# A nanobody against a cupin domain-containing protein

The surface covered by this nanobody combined strands, a short helix and several loops, including the N-terminal segment, and it mixed charged side chains with nonpolar patches. It belonged to a cupin domain-containing protein from Alphaproteobacteria, of which the sequence shown may be one domain.

Target sequence: MERKYTKPVRNIADADLMDFMSPKEKFKAKLCRMGPSIGAEKLGACYTELEPGRKSFPFHVHHVNEEMIYVIEGEGEYRFGPQTYKVGAGDLIAAPAGGPERAHQMTNTGDKALRYLCFSTMYPVDVVEYPDSGKILSYSANPENPAAPRLRHIARPGTSIDYFEGEDD

Starting nanobody: EVQLVESGGGLVQAGGSLRLSCAASGSDKIYNYMGWYRQAPGKQRVVVASIDNDGVIYYSNSVKGRFTISRDNAKNTVYLQMNSLKPEDTAVYYCWLDIFIIGQYWGQGTQVTVSS

Predicted starting complex, target first:
């Protein structure tokens, strides 16, 4: 793995933000995944800017990877399981691994940009549930090349097939 | 709809060089990874190199030190400089991109042939 940055230090003001937007713009954010680019090996770090009224990601939970969020500036609502919490600058927010009762989502409820860092573990195998839509993501990374996952599949669970189907000819 | 336009393939002598390029168009989303896969005759398609939007680069072991990947985020274009080419580099090279967790897209492929 080679990196553009050779120092272990970088300011978020220099982030090369990428647009992330759903077709109807319910989900609309600017973000930069910065951890690996400065040499992080086990933790991800993603700087996010979120405009008023927007959500960054669908309501979701990881079974394996844990996330934490630090709010730099702005005001939002953190949906966590069945509860919603108001959040603002200086708040530290947990997004632990688990099932749907630990699903989370950030919304900018203020009138200015919501700026935050999202940190995560980077375990190479995970399952992600999206309780609002009933979808499941199954993911298995290739540790030698994270851009080429061994498995990435999003589906709804109602299509299970018998364990021996196709095996016991 | 995302479209990938590849160029730069061809026939080259062993030890020679080629430069592949691929422009992505038709997407209103930022690409998380761009890169190149290749498929040799009778084999599976395998990763050659990839680069994320923040300049983190991955090479397969078979091309490290010989190939260089780069990208121009403003043009949504990825490049592969292939030096010191060997007959075993002969393959169809596919441009590839990944729009964050949403999905991945493939070009139609460009043939690279390295004669001994």
């Amino acid at each position: 793995m080679e990196r553009k940055y050779t120092k272990p230090v970088r300011n978020i003001a220099d982030a090369d933000l990428m647009d992330f937007m759903s077709p109807k713009e319910k989900f609309k954010a600017k973000l930069c995944r910065m951890g690996p680019s400065i040499g992080a090996e086990k933790l991800g770090a993603c700087y996010t800017e979120l405009e008023p009224g927007r959500k960054s990601f669908p309501f979701h939970v990881h079974h394996v990877n844990e996330e934490m969020i630090y709010v730099i500036e702005g005001e939002g609502e953190y949906r966590f399981g069945p509860q919603t919490y108001k959040v603002g600058a200086g708040d530290l927010i947990a997004a632990p691994a688990g099932g749907p009762e630990r699903a989370h989502q950030m919304t900018n409820t203020g009138d200015k940009a919501l700026r935050y860092l999202c940190f995560s573990t980077m375990y190479p195998v995970d399952v992600v549930e999206y309780p609002d839509s009933g979808k499941i993501l199954s993911y298995s990374a290739n540790p030698e090349n994270p851009a080429a996952p061994r498995l990435r599949h999003i589906a709804r669970p109602g299509t299970s097939i018998d364990y021996f189907e196709g095996e016991d000819d | 709809e995302v479209q990938l336009v590849e160029s730069g393939g061809g026939l080259v002598q062993a030890g020679g060089s080629l430069r592949l390029s691929c422009a992505a168009s038709g997407s209103d989303k930022i690409y998380n990874y761009m890169g190149w896969y290749r498929q040799a005759p009778g084999k599976q398609r395998v990763v050659v190199a990839s680069i994320d939007n923040d300049g983190v680069i991955y090479y397969s072991n078979s091309v490290k030190g010989r190939f260089t990947i780069s990208r121009d985020n403003a043009k949504n274009t990825v490049y592969l400089q292939m030096n010191s080419l060997k007959p075993e580099d002969t393959a169809v090279y596919y441009c590839w991109l990944d729009i964050f967790i949403i999905g991945q897209y493939w070009g139609q492929g460009t043939q690279v042939t390295v004669s001994s």

All structures were predicted, and every outcome came from scoring those models rather than from measurement. Residues are numbered sequentially along each chain, without an antibody numbering scheme. Each design was made from the best one so far, called the baseline, and compared with it.

## G55P and I57T

In the binder's CDR2, G55 and I57 formed backbone hydrogen bonds with target K4 and E2, respectively. Substituting proline and threonine left the prediction about level, and neither was kept. P55 lay against K4 but lost the hydrogen bond, while T57 kept its bond and added another to the E2 backbone. A loss and a gain may have cancelled, although CDR1 contacts also shifted.

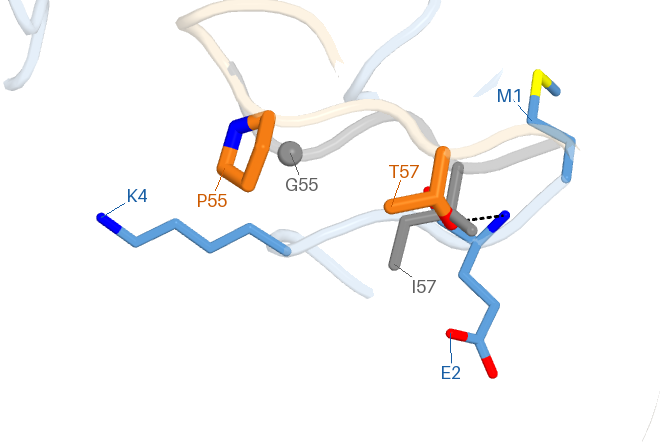
G55P and I57T beside target M1, E2 and K4, with old side chains gray, new ones orange and target residues blue. Throughout, dashed lines are the polar contacts of just the one model drawn; some don't hold up in repeat predictions, and the text doesn't count them.

## I57V

This substitution shortened binder I57, whose backbone bonded to target E2. Predicted binding was essentially unchanged, and the baseline stood. Valine preserved the bond and rested against E2, which suggested that isoleucine's extra carbon mattered little.

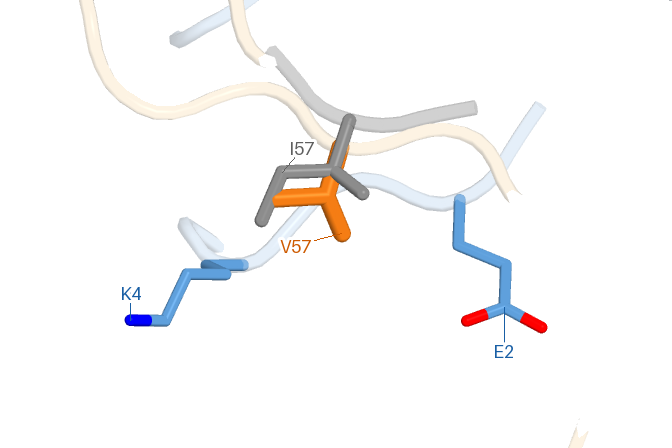
I57V beside target E2 and K4.

## F100I

F100 in the binder's CDR3, which lay against target F20, R33 and F57, became isoleucine. The design came out behind in the prediction and was dropped. It could not be placed reliably on the target, so its contacts were unknown. A flat ring may have suited these aromatic and arginine neighbours better than a branched chain.

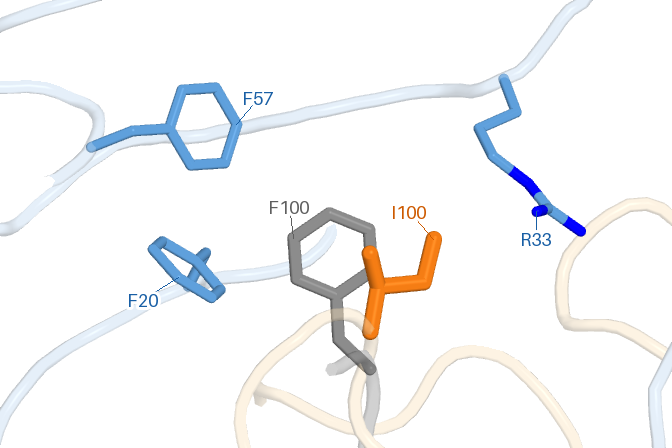
F100I with target F20, R33 and F57.

## N53R

Arginine replaced N53, a CDR2 residue that only grazed target D16 and M18. The result was inferior by the score, and asparagine stayed. The model settled on no trustworthy arrangement. Despite the nearby acid, there may have been too little room for so long a side chain.

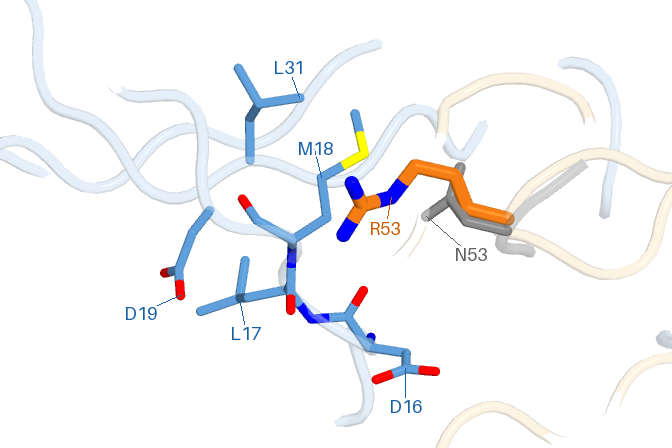
N53R laid onto the earlier design's pose, near target D16, M18 and D19.

## D54F and G103E

This design put phenylalanine at binder D54 in CDR2 and glutamate at G103 in CDR3. D54 had formed a salt bridge with target R10 and a hydrogen bond with S37, whereas G103 had merely brushed target R152. Predicted binding was far weaker, and both substitutions were discarded. No dependable pose emerged. Losing the aspartate's polar partners was a plausible cost, but this design could not apportion the blame.

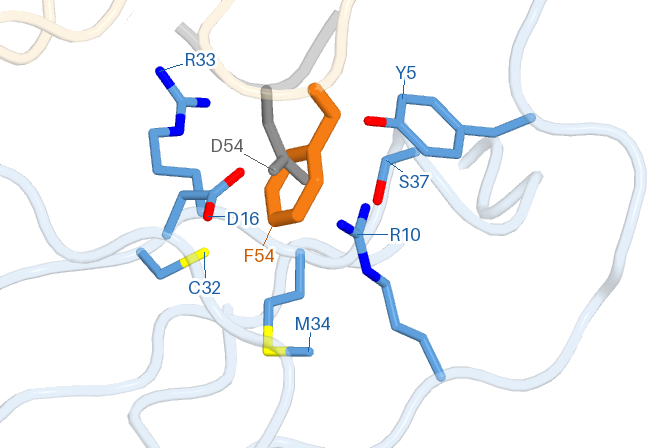
D54F among target residues including R10, R33 and S37.

## Y31F

Y31F removed the hydroxyl from a CDR1 tyrosine in marginal contact with target M18. The design came out ahead in the prediction and became the baseline. F31 still only skimmed M18, while binder I30 gained contact with target L17 and binder S50 lost its hydrogen bond to target N145. A less polar ring may have suited the methionine's surroundings, but the contacts offered no clear explanation.

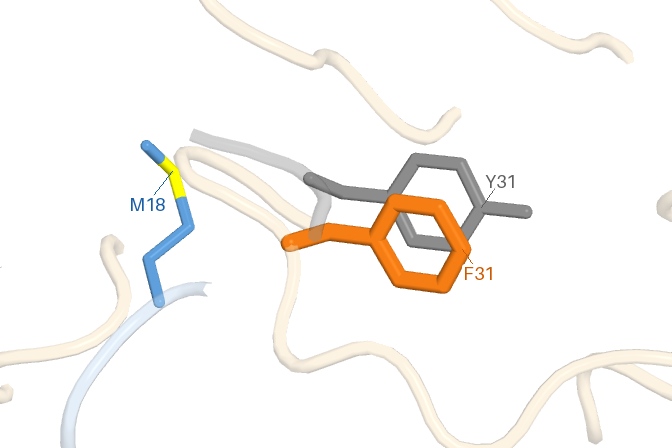
Y31F beside target M18.

## I30Y

Tyrosine took the place of I30, the CDR1 residue now resting on target L17 and M18. Predicted binding weakened, so isoleucine was retained. Y30 lay against target D19 and F20 instead. Some neighbouring contacts formed, but binder N32, N53 and D54 lost contacts with target M18, D16 and C32, respectively. The larger ring probably reseated both CDR1 and CDR2 at a net cost.

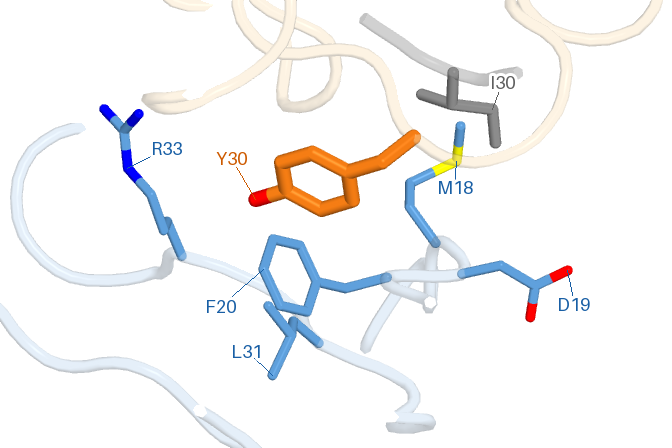
I30Y near target M18, D19 and F20, with the old binder laid onto the new pose.

## G55R and Q104E

Binder G55, backbone-bonded to target K4, became arginine, and Q104, a CDR3 residue at the fringe of target R152, became glutamate. The pair was superior by the score and joined Y31F in the baseline.

E104 formed a salt bridge with R152, while R55 lost the backbone bond and lay alongside K4 despite their like charges. In CDR1, K29 and F31 gained backbone bonds to target D19, and F31 replaced I30 and N32 against target M18. The salt bridge or the shifted loop could have supplied the gain, and neither substitution could be credited alone.

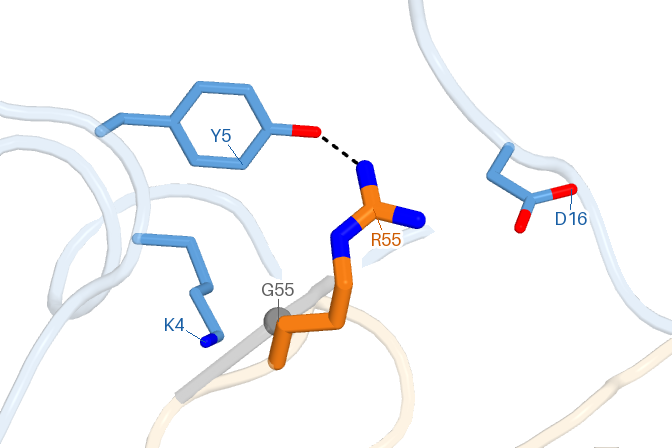
G55R near target K4, Y5 and D16.

## I57T

Threonine was now introduced by itself at binder I57, still backbone-bonded to target E2. Predicted binding was stronger, and the substitution was carried forward. T57 kept that bond and added one to the E2 backbone. Its hydroxyl was the likely reason, since the similarly shaped valine had made no difference. In the earlier pairing, P55 or the different baseline may have masked the benefit.

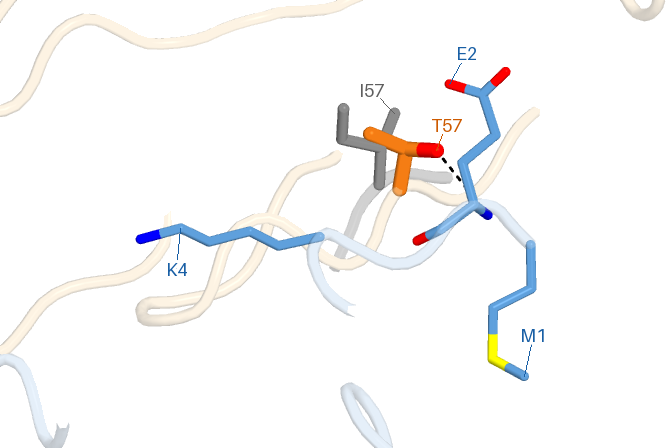
I57T beside target M1, E2 and K4.

## Y33E and I101P

Glutamate replaced CDR1 residue Y33, which hydrogen-bonded to target R33 and lay against A147. Proline replaced CDR3 residue I101, which lightly touched target Y130, R152 and I154. The design tied roughly with the baseline in the prediction and was not adopted.

E33 only grazed A147, and P101 made only glancing contacts. Binder K29 and D52 gained salt bridges with target D16 and R33, respectively, while binder F31, S50 and W96 lost contacts. These changes may have balanced out.

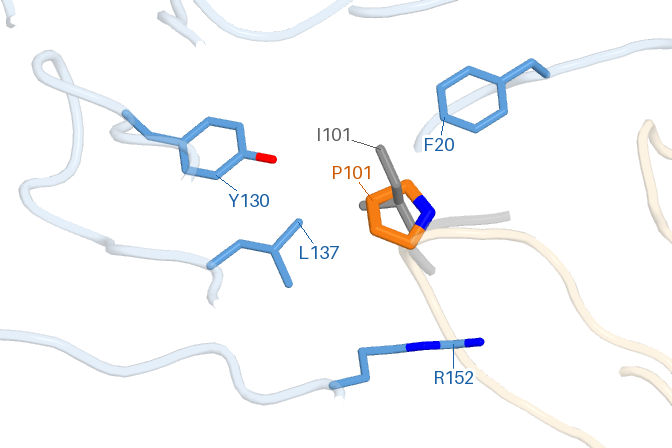
I101P near target F20, Y130, L137 and R152.

## D28S

Serine was substituted for D28, a CDR1 residue with no persistent target contact. The design came out behind in the prediction and was set aside. S28 made no lasting contact either, so the interface did not explain the result. An effect on loop shape or overall charge was possible.

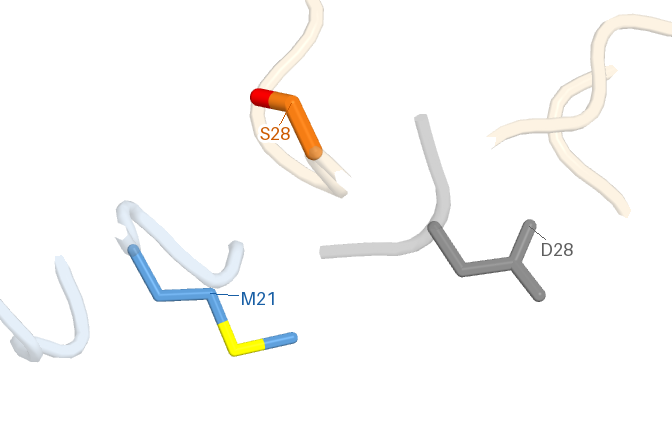
D28S near target M21, with the old binder laid onto the new pose.

## G103E

Binder G103, just within reach of target R152, was changed to glutamate alone. This design was far inferior by the score, and glycine remained. E103 found no steady partner, and CDR1 lost the K29 and F31 backbone bonds to target D19. Glycine may have allowed a CDR3 conformation that glutamate could not. This substitution might also have accounted for the earlier loss alongside D54F, leaving the cost of D54F itself unknown.

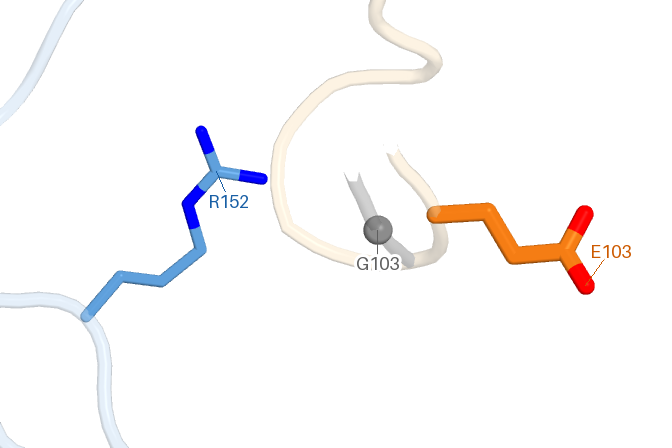
G103E beside target R152.

## V56R

V56 in CDR2, nestled against target M1, P36 and S37, became arginine. Predicted binding was much weaker, and the baseline was unchanged. R56 still reached M1 and P36 but lost S37, and the CDR1 backbone bonds to target D19 again disappeared. A long, charged side chain probably fitted poorly on a largely nonpolar patch that had accommodated valine.

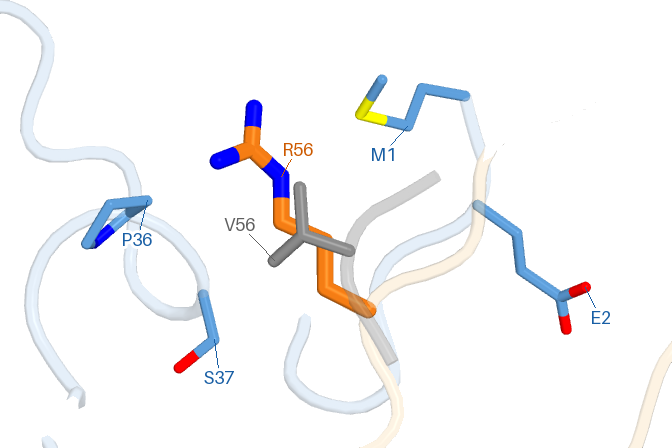
V56R with target M1, E2, P36 and S37.

## Y33E

Glutamate was next tried alone at binder Y33, the partner of target R33 and A147. The design was inferior by the score and was not kept. E33 formed a salt bridge with R33 and still touched A147, but the charge pair may not have repaid the loss of the ring and the cost of stripping water from a carboxylate. Because Y33E with I101P had been level on the same baseline, the proline appeared to compensate in that combination.

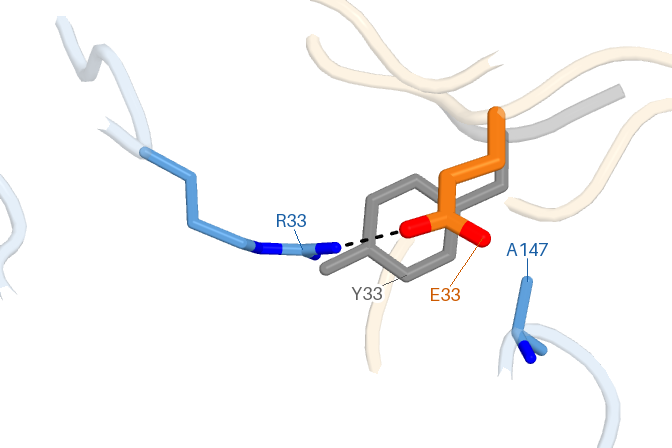
Y33E beside target R33 and A147.

## N32R

Arginine replaced N32, a CDR1 residue in slight contact with target M18. The design came out behind in the prediction, and asparagine was retained. R32 lay against M18 and target R33, bringing two positive charges close together, and binder K29 and F31 lost their backbone bonds to target D19. Repulsion and a displaced loop probably outweighed the added packing.

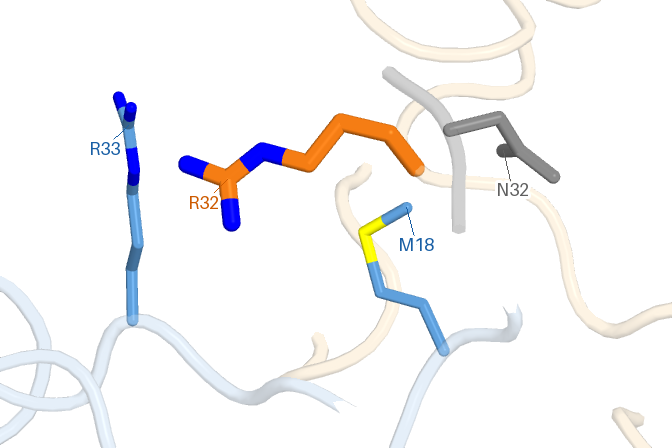
N32R beside target M18 and R33.

## The final design: Y31F, G55R, I57T and Q104E

The best design overall was the baseline established by I57T. It came out far ahead of the starting nanobody in the prediction, although its interface was modelled with only moderate confidence.

Final nanobody: EVQLVESGGGLVQAGGSLRLSCAASGSDKIFNYMGWYRQAPGKQRVVVASIDNDRVTYYSNSVKGRFTISRDNAKNTVYLQMNSLKPEDTAVYYCWLDIFIIGEYWGQGTQVTVSS

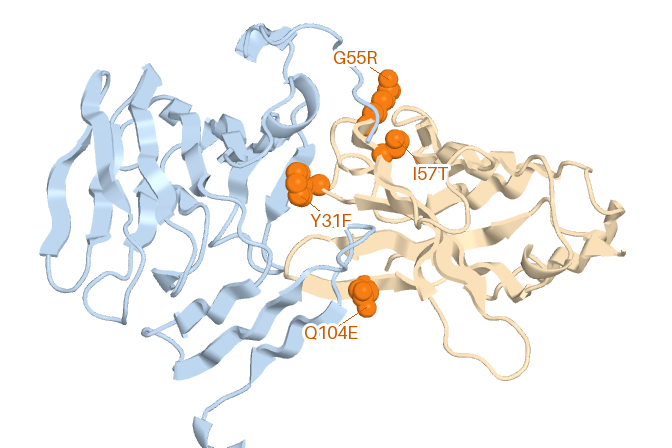
The final complex, with the target pale blue, the binder pale orange and the side chains changed by Y31F, G55R, I57T and Q104E as orange spheres.

## What this target wants from a binder

In CDR2, the predictions favored a compact nonpolar residue at binder position 56, against target M1, P36 and S37, and threonine at 57, bonded to the target E2 backbone. Binder D54 supplied an acid for target R10, although its contribution was never isolated.

In CDR1, they favored phenylalanine at 31, which ended against target M18, L31 and R33, and tyrosine at 33. Backbone pairing with target D19 was lost in several inferior designs, but its presence did not guarantee a gain. Nearby, binder V47, S50, Y58, S60, N61 and W96 covered the target loop from E144 to P149.

In CDR3, they favored keeping glycine at 103 and phenylalanine at 100, while binder D98 paired with target R152. R55 and E104 were supported only as a pair. Neither the E104 salt bridge nor the F100 packing was among the final model's main contacts, so those explanations remained tentative.

The predictions disfavored arginine at binder positions 32, 53 and 56, tyrosine at 30, serine at 28, and glutamate introduced alone at 33 or 103. An opposite charge nearby was not enough to justify a charged substitution, whereas the single substitutions that strengthened predicted binding were modest changes in polarity that largely preserved shape.